# Shaping a minibinder against a RimI-like acetylase

The target is the ribosomal protein S18 acetylase RimI-like enzyme from Planococcaceae.

Target sequence: MKVTLEKAYEEDTLSLFDMQRRAFLPLLEKYQDYETSPATEPIERFYSKISSRQNDFFKILADGMLAGGICVERKGDKRFRISPLFVLPEFQGLGIAQETIRLTELIFSEAELWELSTLLEEQGNCYLYEKMGYVKIGVNKKLTMWATLVYYQKAVST

Starting binder: MTIKELLKLIKKLGLEEEREELKKEGITDENLIRFIELMKKINPKKSIKSAIKALVKANKKENPY

Predicted complex (target, then binder):
Amino acid sequence: MKVTLEKAYEEDTLSLFDMQRRAFLPLLEKYQDYETSPATEPIERFYSKISSRQNDFFKILADGMLAGGICVERKGDKRFRISPLFVLPEFQGLGIAQETIRLTELIFSEAELWELSTLLEEQGNCYLYEKMGYVKIGVNKKLTMWATLVYYQKAVST
Amino acid sequence: MTIKELLKLIKKLGLEEEREELKKEGITDENLIRFIELMKKINPKKSIKSAIKALVKANKKENPY
């Protein structure tokens, strides 16, 4: 399955907002993280991510089909943050997220540090990031009785 | 809406600081115009002042994941 990234723009706001909500709704039901889940993100925050010059939001295409999204935030000093990365449920388990991370790191080849956070209890996601060279940092943050936020970094040397 | 009309609206609503904050975070006047138009379409009962303040608040908050 061929994965490509296509830059998203403001005209993509509503479709990507709906897609993000749909992709994260199962996790929201499982973890009940109503204050932090991308499934409950206000449209205003989503709009600010897609429109800000500090971010690059991409559509993830699998064999030309819209399969998810990834947003890359510029933190300064060649530091970049992934928030969020999502793949629609019907496209999960096909290696799309892994290939997306690989392509993203190639596109932003100037990056010296990658940052992200994810749910500790989603072991498959944690395994994926660790496979890609990300390491856990700092102290975990309890979000709910069922959800724990874990922080990852990947240093990219010259 | 034109940028001139936006600036009149911003002044009328007392949102000059909010506009400057959004610009510092990379939200241009053109982006703000399109945001206002979007919000009128999808949530016409929400005031423009409330929507812009929500945008400023949301732009300051980092998503956990």
């Amino acid at each position: 399955m061929k994965v490509t990234l296509e830059k998203a723009y403001e005209e993509d706001t509503l479709s990507l907002f709906d897609m993000q909500r749909r992709a994260f709704l199962p996790l929201l039901e499982k973890y009940q993280d109503y204050e932090t889940s991308p499934a409950t993100e206000p449209i205003e925050r989503f709009y600010s991510k897609i429109s800000s010059r500090q971010n690059d939001f991409f559509k993830i295409l699998a064999d030309g089909m819209l399969a998810g999204g990834i947003c890359v935030e510029r933190k300064g000093d060649k530091r970049f943050r992934i928030s969020p990365l999502f793949v629609l449920p019907e496209f999960q388990g096909l290696g799309i997220a892994q290939e997306t991370i690989r392509l993203t790191e190639l596109i932003f080849s100037e990056a010296e540090l990658w940052e992200l956070s994810t749910l500790l209890e989603e072991q498959g996601n944690c395994y994926l990031y660790e496979k890609m060279g990300y390491v856990k940092i700092g102290v975990n943050k309890k979000l709910t009785m069922w959800a724990t936020l874990v922080y990852y970094q990947k240093a990219v040397s010259t | 809406m034109t940028i001139k009309e936006l600036l009149k609206l911003i002044k009328k609503l007392g949102l000059e600081e909010e506009r400057e904050e959004l610009k510092k975070e990379g939200i241009t006047d053109e982006n703000l115009i399109r945001f206002i138009e979007l919000m009128k379409k999808i949530n016409p009962k929400k005031s423009i002042k409330s929507a812009i303040k929500a945008l400023v608040k949301a732009n300051k908050k980092e998503n956990p994941y």

All structures and outcomes here are computed, so they reflect how good an interface looks in prediction and rest on no experiment.

## 1. Leu38 and Ala51

The first candidate puts phenylalanine in place of Leu38, which rests against target Leu14 from helix 3, and glycine in place of Ala51, which grazes target Glu44 from helix 4. It comes out behind the starting binder in the prediction. No reliable pose emerges, and either a bulky ring or a loosened helix could be responsible.

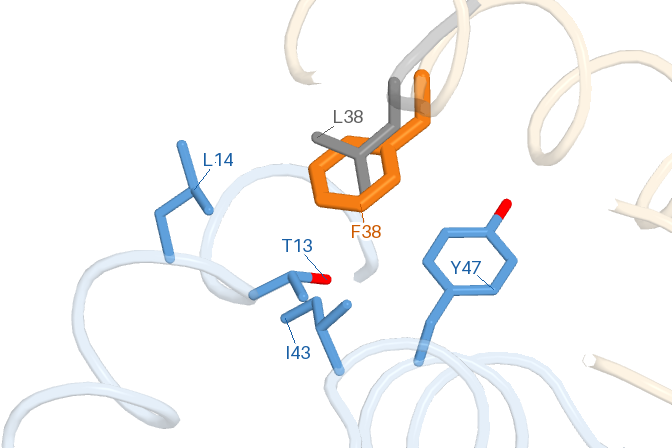
Phenylalanine in place of Leu38, with the old side chain gray, the new one orange, and target Thr13, Leu14, Ile43 and Tyr47 blue. Each close-up shows one of several predicted models, with close polar atoms joined by dashes; the text goes by what most predictions agree on, which may be fewer bonds.

## 2. Leu55 and Asn59

Helix 4 takes serine in place of Leu55 and leucine in place of Asn59. Both original residues touch target Ser48, and Leu55 also meets target Glu44. Predicted affinity decreases. The binder's placement is uncertain, and the two effects cannot be separated.

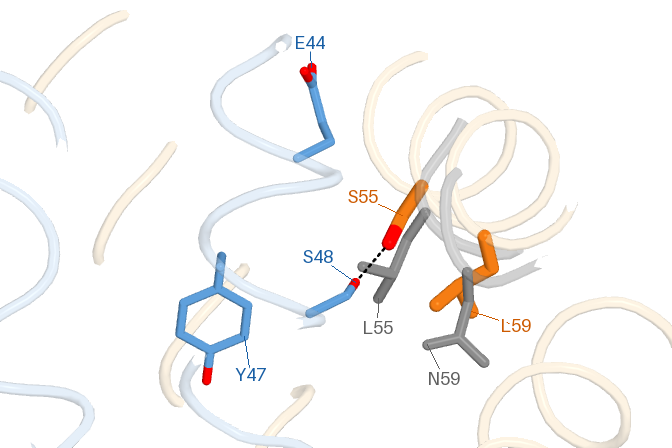
Serine in place of Leu55 and leucine in place of Asn59, near target Glu44, Tyr47 and Ser48.

## 3. Asn31

Next comes glutamine in place of Asn31, a helix 3 residue that hydrogen-bonds to target Glu10, touches Ser51 and bonds through its backbone to Tyr47. The modelled interface improves, and this becomes the working design. Gln31 keeps those contacts, lies against Glu10 and adds a hydrogen bond to the Ser51 backbone, probably because the extra methylene extends the amide's reach. Elsewhere, the binder's tail gains contacts while its Gly26–Ile27 loop loses some.

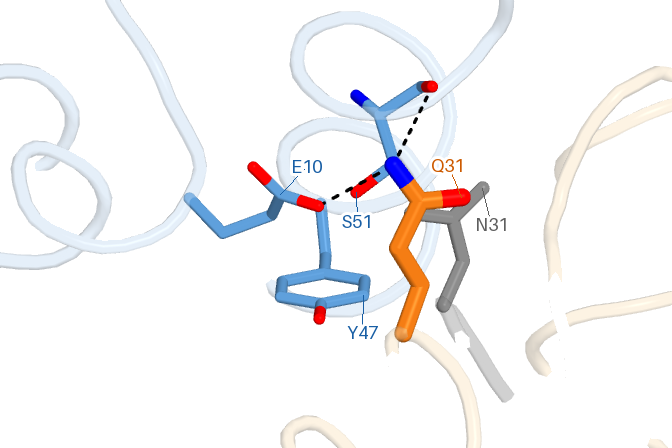
Glutamine in place of Asn31, with target Glu10, Tyr47 and Ser51.

## 4. Leu38

This candidate has isoleucine in place of Leu38, which now sits against target Thr13 and Leu14. The predicted loss is large, and no dependable pose remains. Since both residues are hydrophobic and equal in size, shape is the likely issue: isoleucine branches nearer the backbone and suits helices less well.

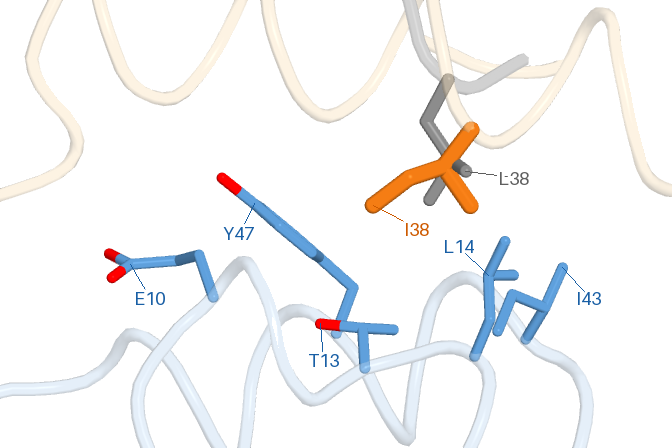
Isoleucine in place of Leu38, near target Thr13, Leu14 and Ile43.

## 5. Leu38

Glutamate in place of Leu38 alters the same contact with target Thr13 and Leu14. The candidate comes out far behind in the prediction. It cannot be placed with confidence, plausibly because a carboxylate is costly to bury against a nonpolar patch.

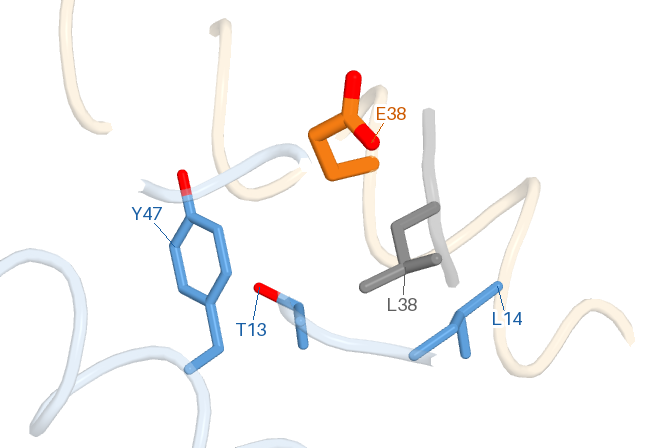
Glutamate in place of Leu38, beside target Thr13, Leu14 and Tyr47.

## 6. Asn63

The binder's tail receives phenylalanine in place of Asn63, which hydrogen-bonds to target Glu41 and Arg45 and, through its backbone, to Arg81. The substitution is predicted to boost binding and is carried forward. Phe63 lies across target Thr36, Ser37, Thr40, Glu41, Pro42 and Arg45, with its backbone bond now to Ser83, while binder Lys61 gains a salt bridge to target Glu35. Covering this surface with a ring seems worth more than the amide's hydrogen bonds.

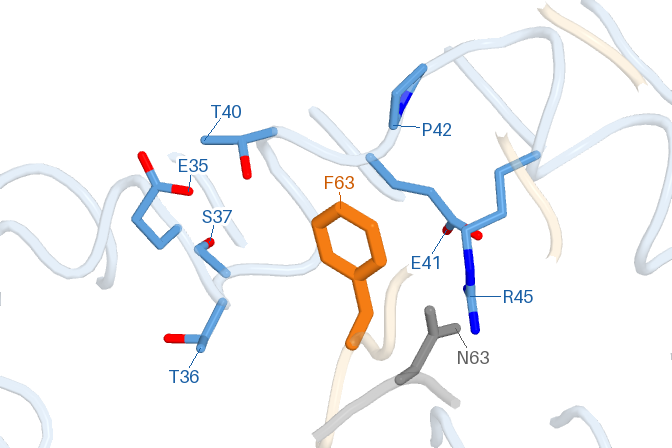
Phenylalanine in place of Asn63, among target Thr36, Ser37, Thr40, Glu41, Pro42 and Arg45.

## 7. Glu62

Here alanine stands in place of Glu62, a tail residue that only brushes target Glu35, Arg45 and Arg81. Predicted affinity decreases sharply, leaving no trustworthy pose. Such light contacts do not explain the loss, though longer-range attraction to the arginines may contribute.

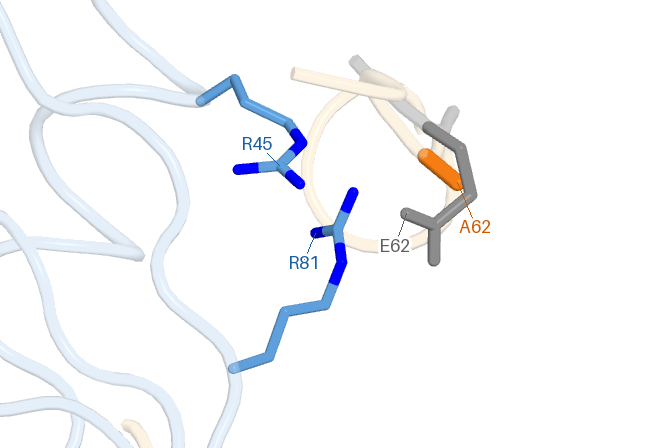
Alanine in place of Glu62, near target Arg45 and Arg81.

## 8. Arg34 and Lys46

Glutamate goes in place of Arg34 in helix 3, and asparagine in place of Lys46 in the following loop. The original residues form salt bridges with target Glu10 and Glu44, respectively. The modelled interface deteriorates badly, and its geometry is unresolved. Removing both positive charges and adding a negative one probably suits this acidic surface poorly, but neither substitution is tested alone.

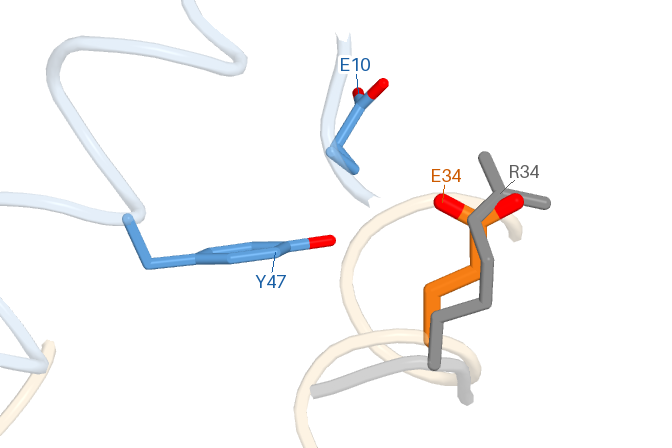
Glutamate in place of Arg34, with target Glu10 and Tyr47.

## 9. Ile42

Helix 3 now carries leucine in place of Ile42, which touches target Leu14 and Ile43. The result is a predicted loss. Leu42 still meets Leu14 but misses Ile43, suggesting that isoleucine's branching spans the pair better.

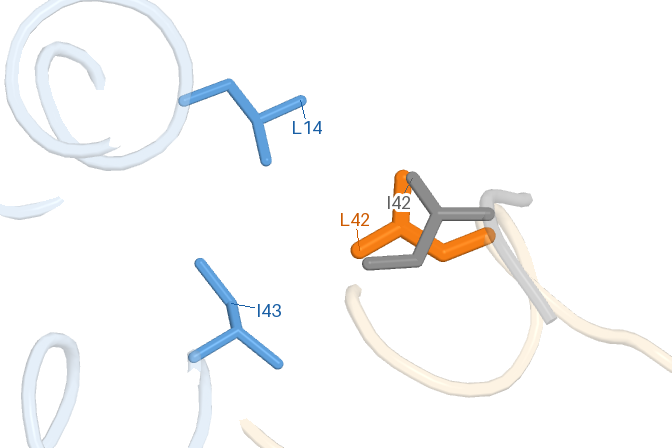
Leucine in place of Ile42, beside target Leu14 and Ile43.

## 10. Gln31

Glutamate in place of Gln31 changes a residue that hydrogen-bonds with target Glu10, Tyr47 and Ser51. This is predicted to diminish binding greatly, and no convincing pose is found. The shape is nearly unchanged, so the likely trouble is a carboxylate that cannot donate hydrogen bonds and would repel Glu10.

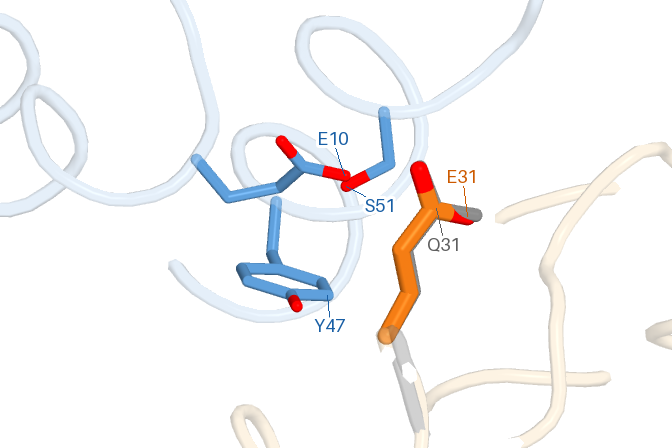
Glutamate in place of Gln31, laid onto the earlier design's pose beside target Glu10, Tyr47 and Ser51.

## 11. Gln31 and Tyr65

This candidate combines tyrosine in place of Gln31, the partner of target Glu10, Tyr47 and Ser51, with lysine in place of Tyr65. That terminal tyrosine nestles among target Phe24, Ser37, Pro38, Leu119 and Leu149 and hydrogen-bonds to Asp33. A large predicted loss follows, with no reliable placement. Losing either the amide or the terminal ring could account for it.

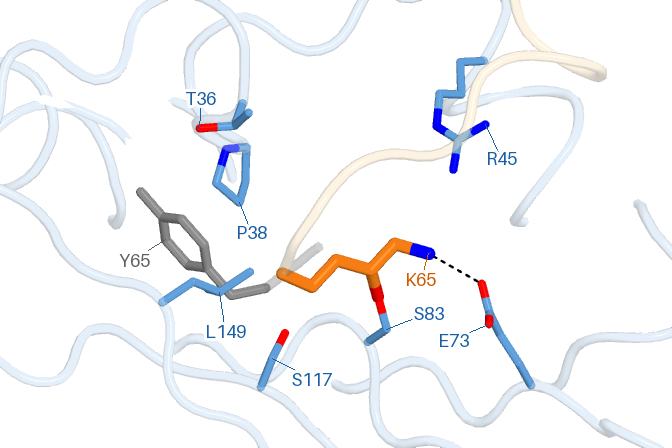
Lysine in place of Tyr65, near target Thr36, Pro38, Ser117 and Leu149.

## 12. Tyr65

Arginine in place of Tyr65 changes only the residue occupying that target pocket beside Asp33. The modelled interface deteriorates severely, and the pose is uncertain. Although arginine could in principle pair with Asp33, the largely nonpolar lining probably prefers an aromatic ring.

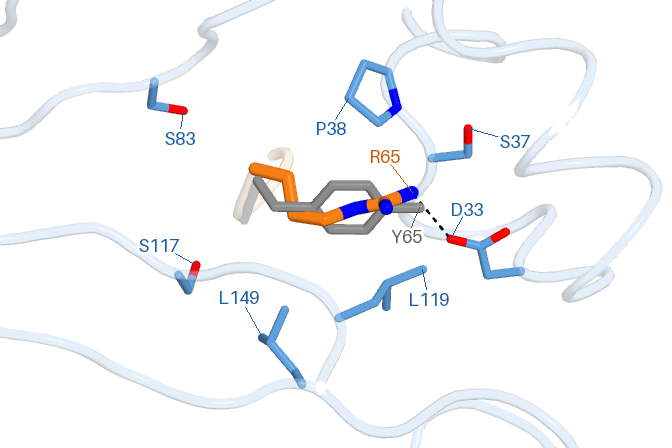
Arginine in place of Tyr65, with target Asp33, Pro38, Leu119 and Leu149.

## 13. Leu38 and Ala51

Asparagine in place of Leu38 is paired with leucine in place of Ala51. The original leucine contacts target Thr13 and Leu14, while the alanine scarcely reaches target Glu44. Predicted affinity decreases steeply, without a settled pose. The other replacements of Leu38 make asparagine a suspect, though added bulk at binder position 51 may also matter.

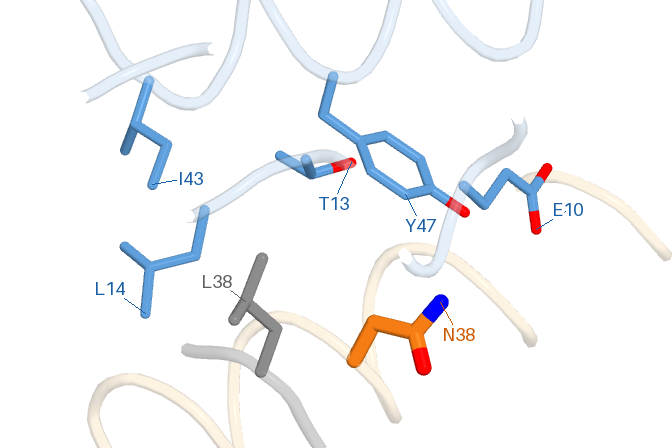
Asparagine in place of Leu38, near target Thr13, Leu14 and Ile43.

## 14. Arg34

Lysine goes in place of Arg34, the helix 3 salt-bridge partner of target Glu10. The candidate comes out ahead in the prediction and becomes the working design. Lys34 leans against Glu10 and forms a salt bridge with target Glu11, while binder Ile27 regains contact with target Ser52. The compact charged tip may fit this pair of acids better.

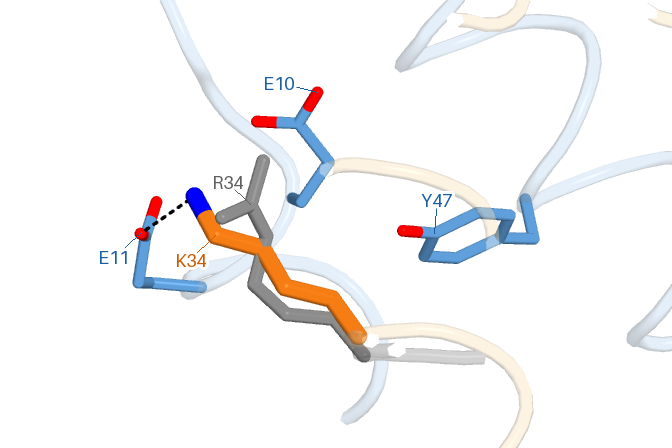
Lysine in place of Arg34, with target Glu10, Glu11 and Tyr47.

## 15. Phe35 and Leu55

Helix 3 takes tyrosine in place of Phe35, which lies against target Glu44 and Tyr47, and helix 4 takes glycine in place of Leu55, which meets target Glu44 and Ser48. The predicted gain is large, and both substitutions are kept.

Tyr35 retains the old contacts, including a backbone hydrogen bond to Tyr47, whereas Gly55 only skims Glu44. Binder Lys24 gains a backbone hydrogen bond to target Gln54, binder Ala58 reaches target Pro42, and binder Lys61 leaves target Glu35. Less bulk may let the helices settle differently, but the local contacts do not explain the gain, and neither substitution can be credited alone.

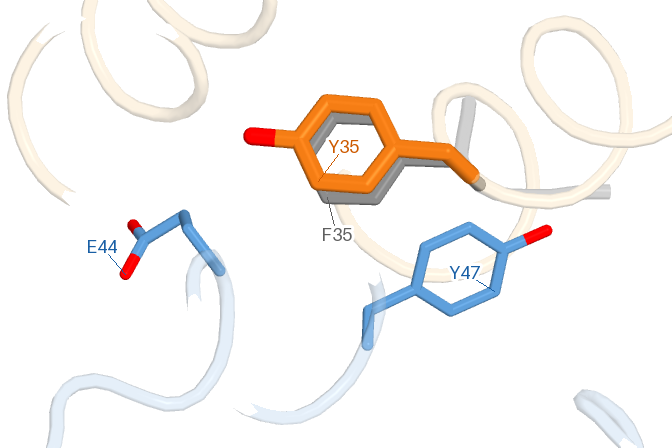
Tyrosine in place of Phe35, beside target Glu44 and Tyr47.

## 16. Glu25 and Ile27

This candidate has leucine in place of Glu25 in helix 2 and valine in place of Ile27 in the adjoining loop. Glu25 bonds through its backbone to target Ser52, and Ile27 touches target Ser48, Ser51 and Ser52. It comes out far behind in the prediction. Leu25 keeps the backbone bond, but Val27 reaches only Ser48. Binder Lys24, Gly26 and Phe63 lose backbone bonds to target Gln54, Arg53 and Ser83, respectively, suggesting a wider shift that either substitution could cause.

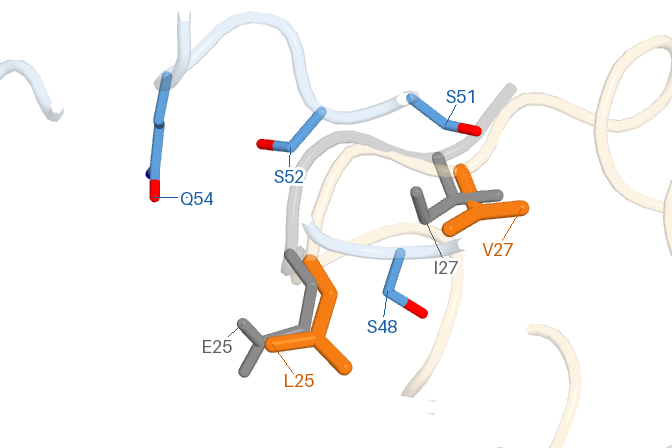
Leucine in place of Glu25 and valine in place of Ile27, near target Ser48, Ser51, Ser52 and Gln54.

## The resulting design and what the target wants

Candidate 15 is the best overall, carrying Gln31, Lys34, Tyr35, Gly55 and Phe63. Its interface is confidently modelled, and it comes out far ahead of the starting binder in the prediction.

Final binder: MTIKELLKLIKKLGLEEEREELKKEGITDEQLIKYIELMKKINPKKSIKSAIKAGVKANKKEFPY

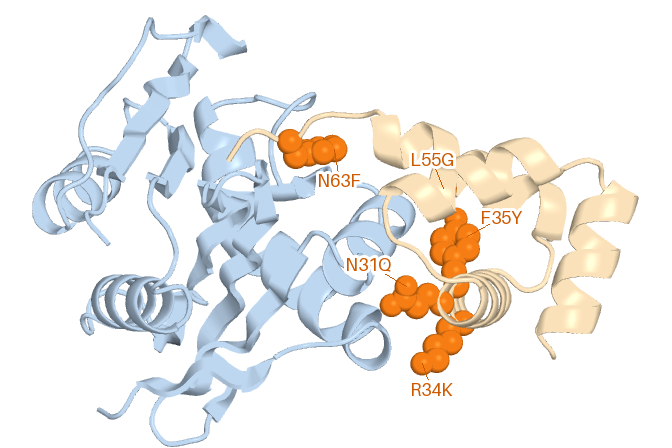
The whole final complex, with the target pale blue, the binder pale orange and side chains that differ from the start as orange spheres.

The predictions favor an interface carried by binder helix 3 and the tail. Facing target Glu10 and Glu11, they prefer a long, neutral amide at position 31 and lysine at 34. Around target Leu14, they prefer particular hydrophobic shapes: leucine at 38 and isoleucine at 42. In the tail, they favor glutamate at 62, phenylalanine at 63 and tyrosine at 65. Binder Tyr35 and Gly55 are supported only as a pair, as is keeping Glu25 and Ile27.

The same predictions argue against acids facing target Glu10, a charge in place of binder Leu38 or Tyr65, and treating leucine and isoleucine as interchangeable.